# Reading a minibinder interface on a SprT-like protein

The target is a SprT-like domain-containing protein. The site of interest brings its N-terminal loop and adjoining helix together with a second helix and a nearby strand and loop.

Target sequence: MPTTHMTPAQARRETQALLDAHGLTGWKITFGTARTRNGSCCYRTRTINLSRTLMAFRSYDETMDTIRHEVAHALTPGHKHDRVWAAKCRELGGNGQRCNGIADEAKREQLTQLALWVGTCEHGKNFPRHRQPKRLQGWRCRCSEGSSPVTWRKTR

Starting minibinder, 63 residues: MSPAIRDLYNRIMRYIARQGGASEDALYVLYLLARADEEGKTDPEKGDLLLSAAESFYKNITQ

Predicted structure:
């Protein structure tokens, strides 16, 4: 039975299993110290990196979703979080959402609830800040739907 | 170093000795203990969370 947390050995096994199942030879699995990004995929070095820093605070299923997200990137070179990537992610058992699955969306919502300032773009994406932005005008998002103005509000 | 961190450190080091070396997961427990000690100096709540995570991973390794 899986534990409530995925260990580094389990994460290595799960990632390797997906790489093998999809013919991704020569790929490396590394563990880093990122504090805000759960994982990354680098095509040039054929490397999937997972944050061991954040694994301590995530469930097994949340880490598994990160693994699926990064392998989907390896399988769809040249695609960011577009429809091609999302379709591949769903094929791997993920939810296919831009924010690398449910865990990243939940974390963003939690940070938004705690933030003193929140910017919102026309696409509805929130940009939480704990301090007032240096400027309140001229911000634009980088959403895949396109660039749109960001409107800031103080939450308390 | 707090007594709780020292206790778990001693337990994981004994486990490593019995295994004849440190597995990737055992090294992760040591990593979490080091973070718990260092980060707990300025953020006691975060230190407690890291220690709790280290204990959970230790149990997963040894059970």
């Amino acid at each position: 039975m899986p534990t409530t947390h995925m260990t580094p050995a389990q994460a290595r096994r799960e990632t390797q299993a997906l790489l093998d199942a999809h013919g991704l030879t020569g790929w490396k699995i590394t563990f880093g110290t990122a504090r805000t990004r759960n994982g990354s995929c680098c095509y040039r070095t054929r490397t999937i990196n997972l944050s061991r820093t954040l694994m301590a605070f995530r469930s097994y299923d949340e880490t598994m979703d990160t693994i699926r997200h990064e392998v989907a990137h390896a399988l769809t070179p040249g695609h960011k979080h577009d429809r091609v990537w999302a379709a591949k992610c769903r094929e791997l058992g993920g939810n296919g959402q831009r924010c690398n699955g449910i865990a990243d969306e939940a974390k963003r919502e939690q940070l938004t609830q705690l933030a003193l300032w929140v910017g919102t773009c026309e696409h509805g994406k929130n940009f939480p800040r704990h301090r007032q932005p240096k400027r309140l005008q001229g911000w634009r998002c980088r959403c895949s739907e396109g660039s749109s103005p960001v409107t800031w509000r103080k939450t308390r | 170093m707090s007594p709780a961190i020292r206790d778990l450190y001693n337990r994981i080091m004994r486990y490593i000795a019995r295994q004849g070396g440190a597995s990737e997961d055992a090294l992760y427990v040591l990593y979490l203990l080091a973070r718990a000690d260092e980060e707990g100096k300025t953020d006691p709540e975060k230190g407690d969370l890291l220690l709790s995570a280290a204990e959970s991973f230790y149990k997963n390794i040894t059970q």

Every structure and binding effect here is predicted by computation, and none is measured in a laboratory. Each step edits the incumbent, meaning the best binder so far, and is compared with it. Edits always name binder residues.

## 1. Y31W/K46H

Y31 sits in the binder's second helix and K46 in its third. The starting design has no reliable placement on the target, so neither has contacts to read. Is Y31W/K46H a good idea or a bad one for binding?

A good idea: predicted affinity rises sharply, and this becomes the incumbent. W31 lies against target R52, and H46 against target L114. A broad indole ring plausibly suits arginine's long side chain, though either edit could contribute.

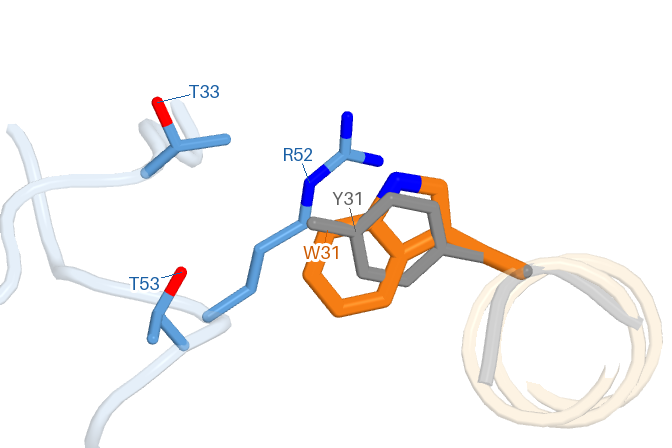
Y31W beside target T33, R52 and T53, with the old side chain gray, the new one orange and target residues blue. Throughout, dashed lines are the polar contacts of just the one model drawn; only those that persist from model to model count as bonds in the text.

## 2. Y28L/V29I

In helix 2, binder Y28 rests against target P8 and R52 and hydrogen-bonds to the backbone of R52 and A56. Binder V29 has no steady partner. Does Y28L/V29I lose or gain affinity?

It loses a great deal in the prediction, leaving no dependable pose, and the incumbent stays. Leucine cannot make tyrosine's side-chain hydrogen bonds, which seems the likelier cause.

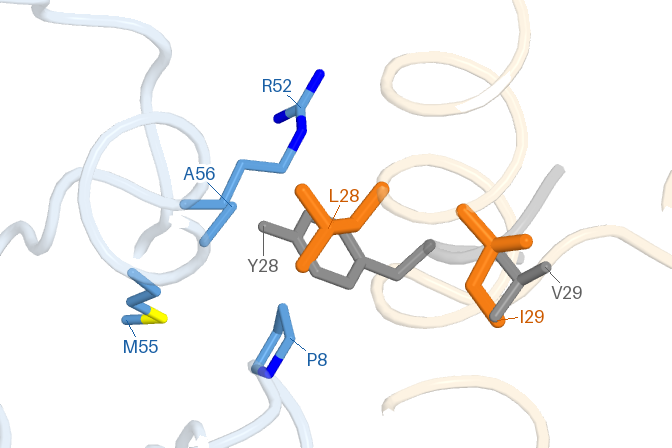
Y28L/V29I near target P8, R52, M55 and A56.

## 3. H46T/F57I

In helix 3, binder H46 touches target L114, while the binder's F57 touches target H5, T7 and A56. Does H46T/F57I give better affinity than the incumbent has?

Yes, computed affinity is better, and both edits carry forward. T46 meets the target's own F57 and hydrogen-bonds to its K107, while I57 keeps target H5 and T7. The pose shifts, bringing binder E24, D48 and L49 against target R12, H130 and L111, respectively. The smaller side chains may let the helices settle more favorably.

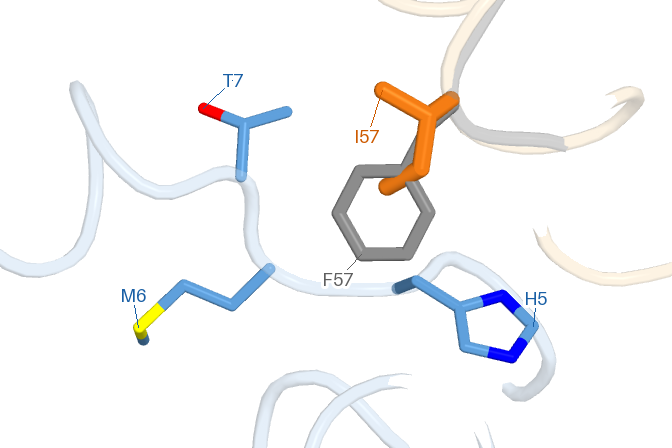
F57I beside target H5, M6 and T7.

## 4. T46K/N60Y

Binder T46 contacts target F57 and K107, and N60, farther along helix 3, touches target T7. Would one anticipate weaker binding from T46K/N60Y?

No, comparable binding is predicted, and the incumbent remains. Y60 spans target T3, T7 and Q10. K46 keeps target F57, but gives up the hydrogen bond and puts positive charge near target R35. Contacts with target H5 and H130 also disappear, so gains and losses may cancel.

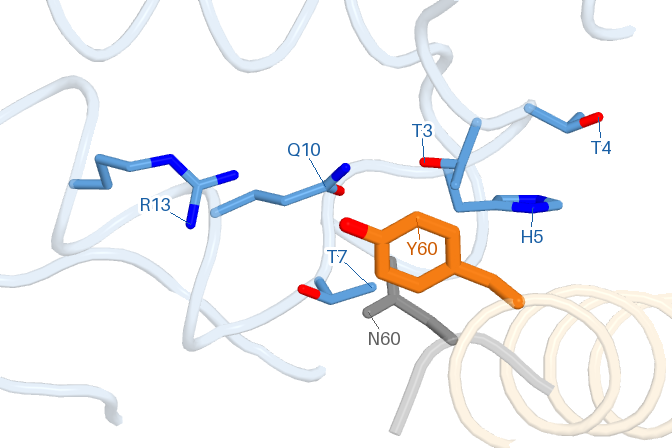
N60Y among target T3, H5, T7 and Q10.

## 5. W31S/L49A

Binder W31 covers target T33, R52 and T53. L49, in helix 3, reaches target F57, K107, Q110 and L111. Is W31S/L49A a good move or a bad one?

A bad one: modelled binding drops, and the pair is set aside. S31 only grazes target R52, and A49 keeps just target F57. The binder shifts, its R35 finding target T53 while its S56 loses a hydrogen bond to target H5. Reduced packing is a plausible cost.

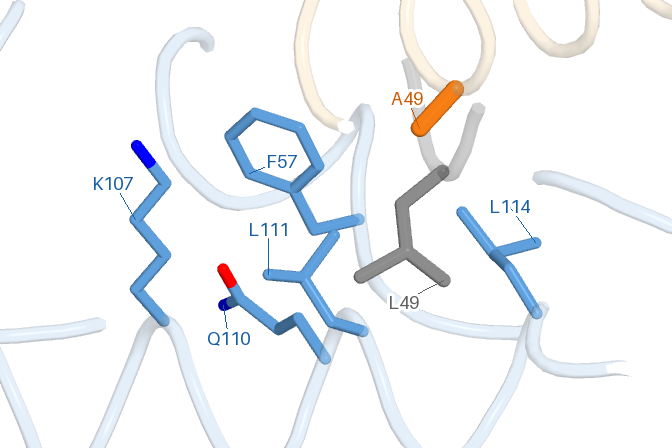
L49A with target F57, K107, Q110 and L111.

## 6. L49F/S56L

Binder L49 lies among target F57, K107, Q110 and L111, and S56, also in helix 3, hydrogen-bonds to target H5. Can you tell whether L49F/S56L gains or loses affinity?

It is predicted to lose heavily, so the incumbent holds. No trustworthy pose remains. Leucine removes a hydroxyl and phenylalanine reshapes a packed surface, and either might be responsible.

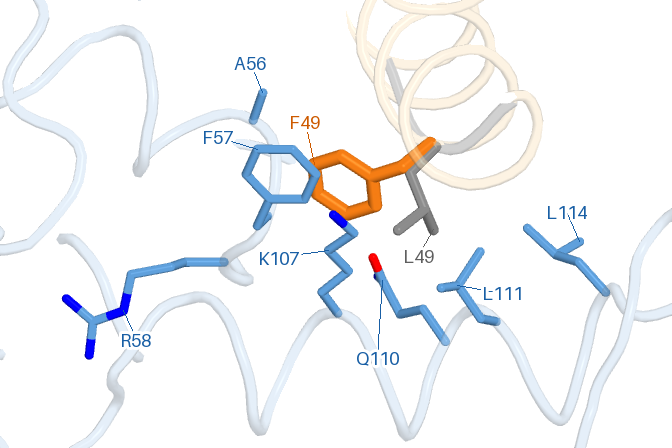
L49F overlaid on the earlier pose, near target F57, K107, Q110 and L111.

## 7. L32R/L49Y

Binder L32, in helix 2, just brushes target A56, while L49 occupies the patch around target F57 and L111. Does L32R/L49Y improve affinity?

No, expected affinity is far poorer, and neither edit is kept. The binder cannot be placed with confidence. Arginine may bring a long, charged side chain where there is little room, but its effect cannot be separated from the tyrosine's.

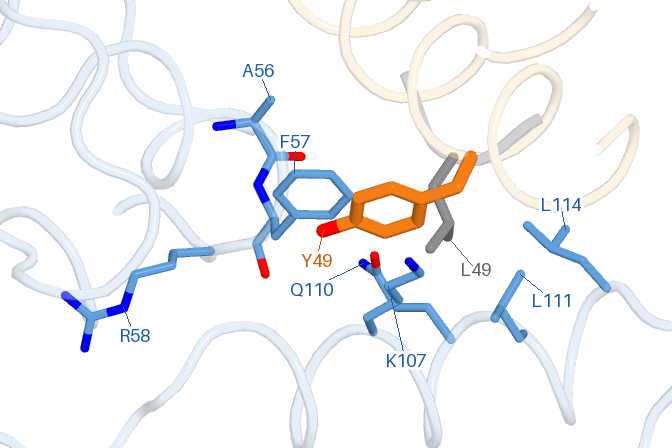
L49Y overlaid on the earlier pose, near target A56, F57 and L111.

## 8. L49F/A53Y

One helical turn from binder L49 and its patch around target F57, binder A53 nestles against target H5 and A56. Should we expect L49F/A53Y to bind less well?

Yes, much weaker binding is predicted, with no settled pose, and the incumbent stands. A tyrosine ring may not fit where a methyl group already touches the target, although L49F is again a possible cause.

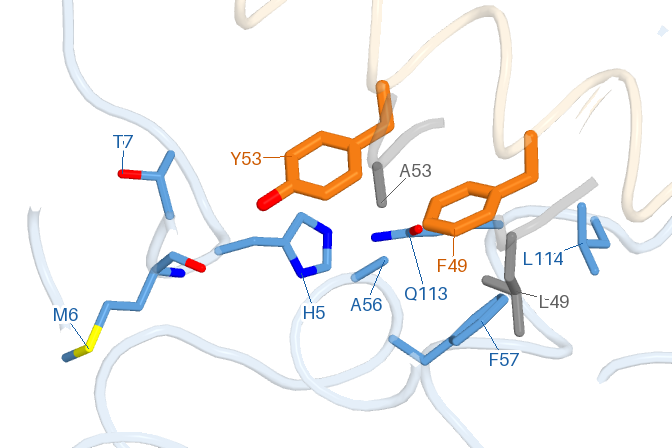
L49F/A53Y with target H5, T7, A56 and F57.

## 9. E24D/I61K

Binder E24, in helix 2, lies against target P8 and forms a salt bridge with target R12. I61, near the end of helix 3, has no lasting contact. E24D/I61K: good idea or bad?

Bad: computed binding falls steeply, the pose becomes uncertain, and we keep the incumbent. Aspartate retains the charge but is one carbon shorter, so reach may matter. The lysine could also disturb the binder itself.

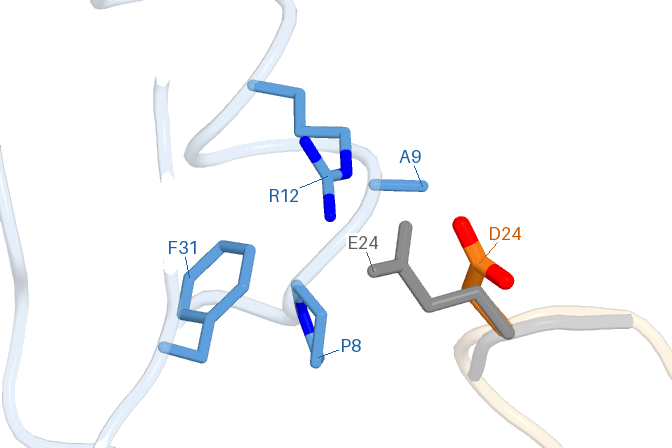
E24D overlaid on the earlier pose, near target P8, A9, R12 and F31.

## 10. E39A/I61N

Binder E39, in helix 2, makes a salt bridge with target R35, whereas binder I61 has no regular partner. Which way does affinity go with E39A/I61N?

Predicted affinity goes down, and the incumbent stays. Neither new residue holds a target contact. The pose shifts, and contacts with target H5, L111 and H130 are lost. The charge pair probably helps position the binder.

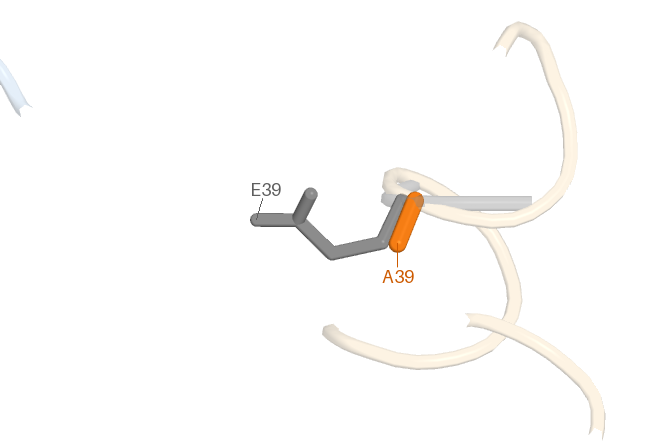
E39A, with no target residue close enough to be drawn.

## 11. W31D/L49K

Binder W31 rests on target T33, R52 and T53, and L49 on target F57, K107, Q110 and L111. Does W31D/L49K offer better affinity?

No, modelled affinity is about equal, and the incumbent is retained. In a shifted pose, D31 forms a salt bridge with target R52, K49 keeps only target F57, and binder R35 meets target T53. Pairing with the target arginine's charge may make up for lost packing.

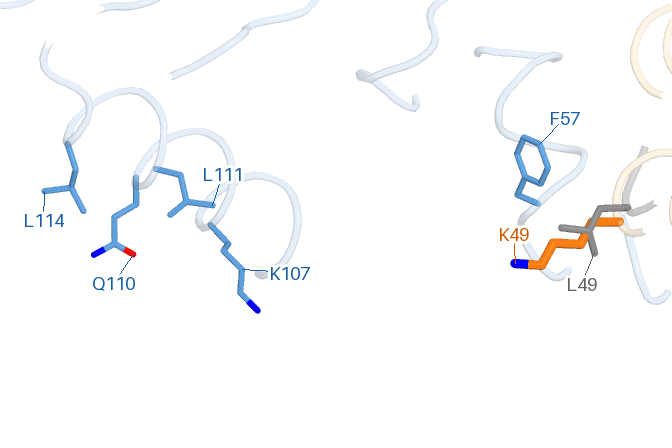
L49K with target F57, K107, Q110 and L111.

## 12. W31Y/N60E

Binder W31 spans target T33, R52 and T53, while N60 touches target T7. Would you anticipate poorer binding from W31Y/N60E?

Yes, far poorer binding is predicted, without a reliable pose, so the pair is dropped. Tyrosine offers neither tryptophan's breadth nor aspartate's charge, which may explain the loss, though the glutamate could share the blame.

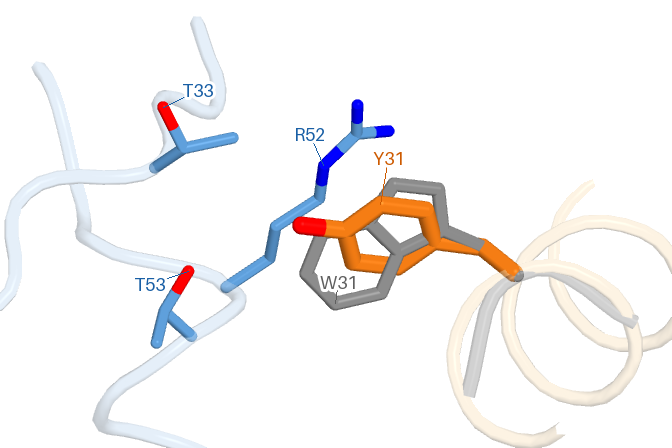
W31Y overlaid on the earlier pose, beside target T33, R52 and T53.

## 13. D25L/L32F

Binder D25, in helix 2, hydrogen-bonds to target T7 and the backbone of target A9. Binder L32 skims target A56. Is D25L/L32F good or bad for binding?

Very bad, by the prediction: no convincing pose survives, and the incumbent continues. Aspartate appears to cap the start of a target helix, where backbone amides need partners. Leucine cannot do that, and the added ring may bring its own strain.

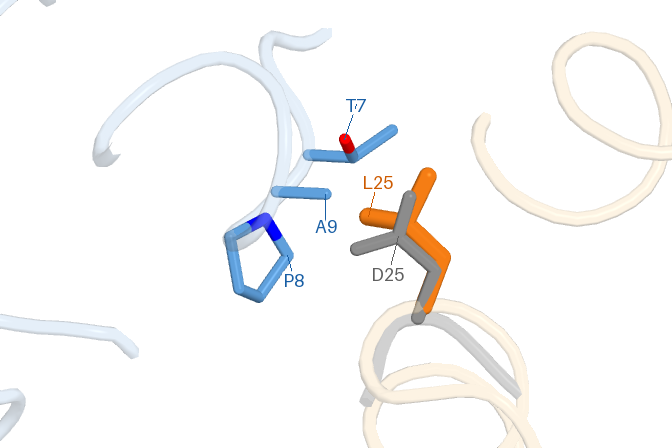
D25L overlaid on the earlier pose, beside target T7, P8 and A9.

## 14. L49A/N60Y

Binder L49 contacts target F57, K107, Q110 and L111, and N60 contacts only target T7. Does L49A/N60Y lose or gain affinity?

It gains predicted affinity and becomes the incumbent. Y60 lies across target T3, T7 and Q10 and hydrogen-bonds to Q10. A49 retains target F57, while binder S56 and I57 let go of target H5. The tyrosine's wider reach may help, but neither edit is tested alone. Both appear earlier without a gain, which suggests that their partner edits matter.

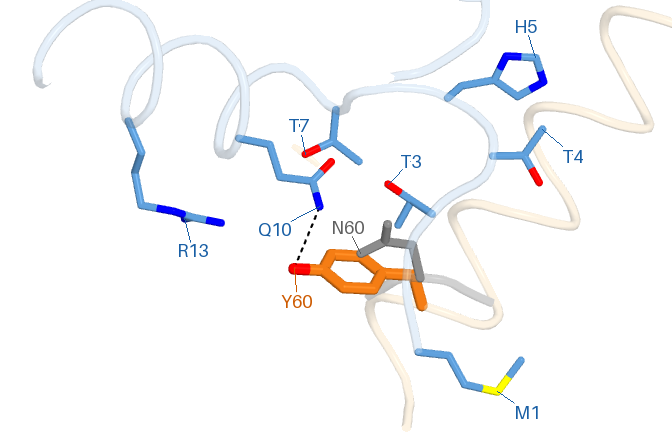
N60Y among target T3, H5, T7 and Q10.

## 15. W31Y/I57L

Binder W31 now touches target R52 and T53, and I57 touches target T7. Does W31Y/I57L have better affinity than the incumbent?

No, computed affinity is much poorer, the placement is unreliable, and the incumbent holds. Every design here with Y31 lacks a dependable pose, which casts suspicion on that edit, although leucine's different branching could matter too.

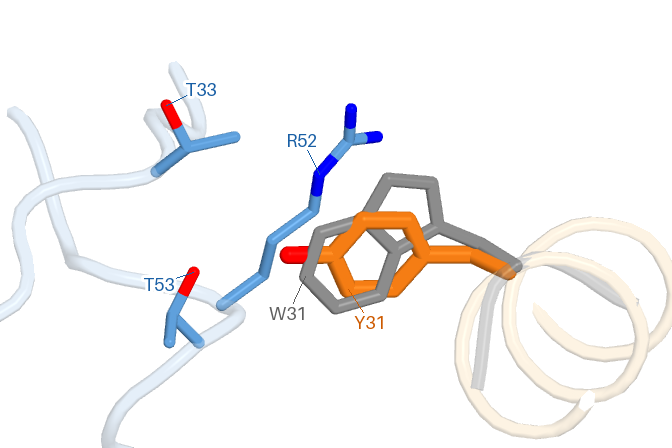
W31Y overlaid on the earlier pose, near target T33, R52 and T53.

## 16. D25V/L50F

Binder D25 hydrogen-bonds to target T7 and A9, while L50, in helix 3, leans on target F57. Is weaker binding to be expected from D25V/L50F?

Yes, far weaker binding is expected, with no clear pose, and neither edit carries forward. Valine, like leucine, lacks aspartate's hydrogen-bonding oxygens. Crowding by phenylalanine is another possibility.

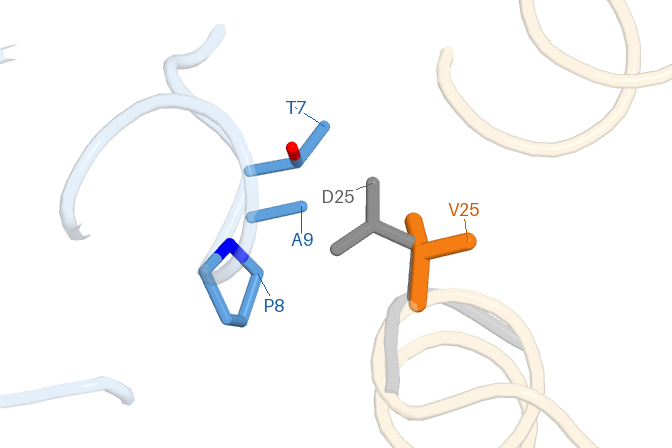
D25V overlaid on the earlier pose, beside target T7, P8 and A9.

## 17. L32V/I57S

Binder L32 makes glancing contact with target A56, and I57 sits against target T7. Is L32V/I57S a good bet or a bad one?

A bad bet: predicted binding drops greatly, the pose is unresolved, and the incumbent remains. Serine removes nonpolar surface, and valine favors helices less than leucine does. Either could loosen the interface.

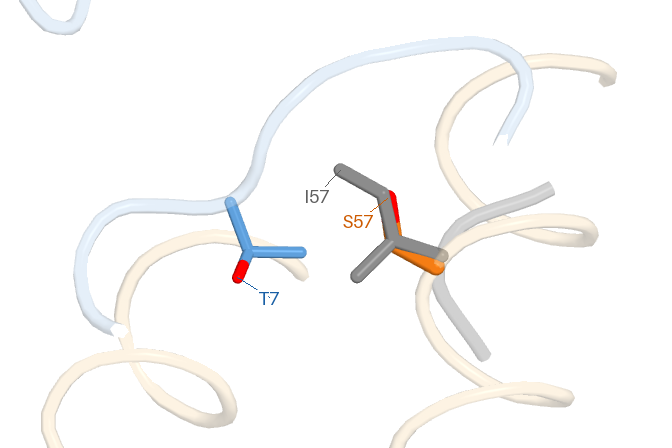
I57S beside target T7.

## 18. A49W/Y60V

Binder A49 touches target F57, while Y60 covers target T3, T7 and Q10. Would you say A49W/Y60V gains or loses affinity?

Neither, in the prediction, so the incumbent stays. The pose shifts, and W49 reaches target M1, P2 and F57 and hydrogen-bonds to the backbone of target A56. V60 keeps only target T7, while binder S56 and I57 regain target H5. These gains may offset the lost tyrosine, and bulk alone seems unable to explain the earlier losses involving position 49.

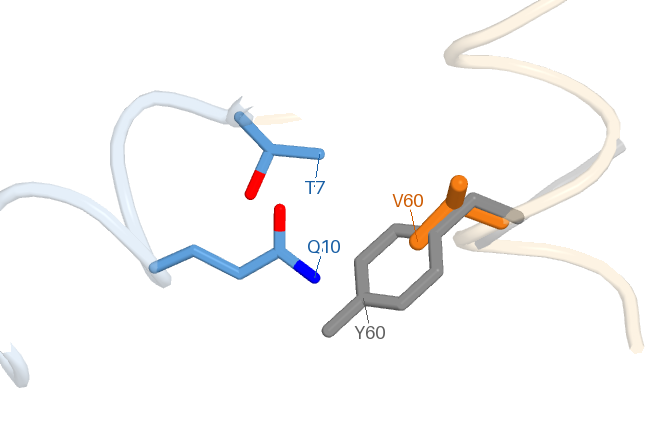
Y60V near target T7 and Q10.

## What does this target want from a binder?

The best design overall comes from step 14. It carries Y31W/K46T/L49A/F57I/N60Y, has a confidently modelled interface, and is predicted to bind far better than the start.

Final sequence: MSPAIRDLYNRIMRYIARQGGASEDALYVLWLLARADEEGKTDPETGDALLSAAESIYKYITQ

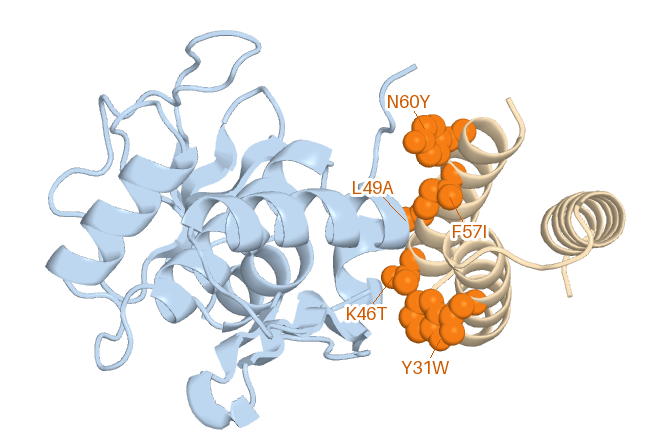
The final complex, with the target pale blue, the binder pale orange and side chains that differ from the start as orange spheres.

Because the edits come in pairs, preferences at single positions are inferences. On binder helix 2, the predictions favor glutamates at 24 and 39 to pair with target R12 and R35, aspartate at 25 to hydrogen-bond with target T7 and A9, and tyrosine at 28 to reach the target backbone. Facing target R52, they favor tryptophan at 31, with aspartate comparable when accompanied by L49K.

On helix 3, they favor threonine at 46 and leucine at 50 against target F57, a small alanine at 53, isoleucine at 57 against target T7, and tyrosine at 60 reaching target Q10. Position 49 is alanine in the best design but accepts quite different side chains, depending on the accompanying edit.

The predictions argue against nonpolar replacements at binder 25 or 28, a shorter acid at 24, loss of the acid at 39, tyrosine or serine at 31, a large ring at 53 and serine at 57. They also favor leaving binder L32 alone: it hardly meets the target, yet every pair that changes it fares far worse.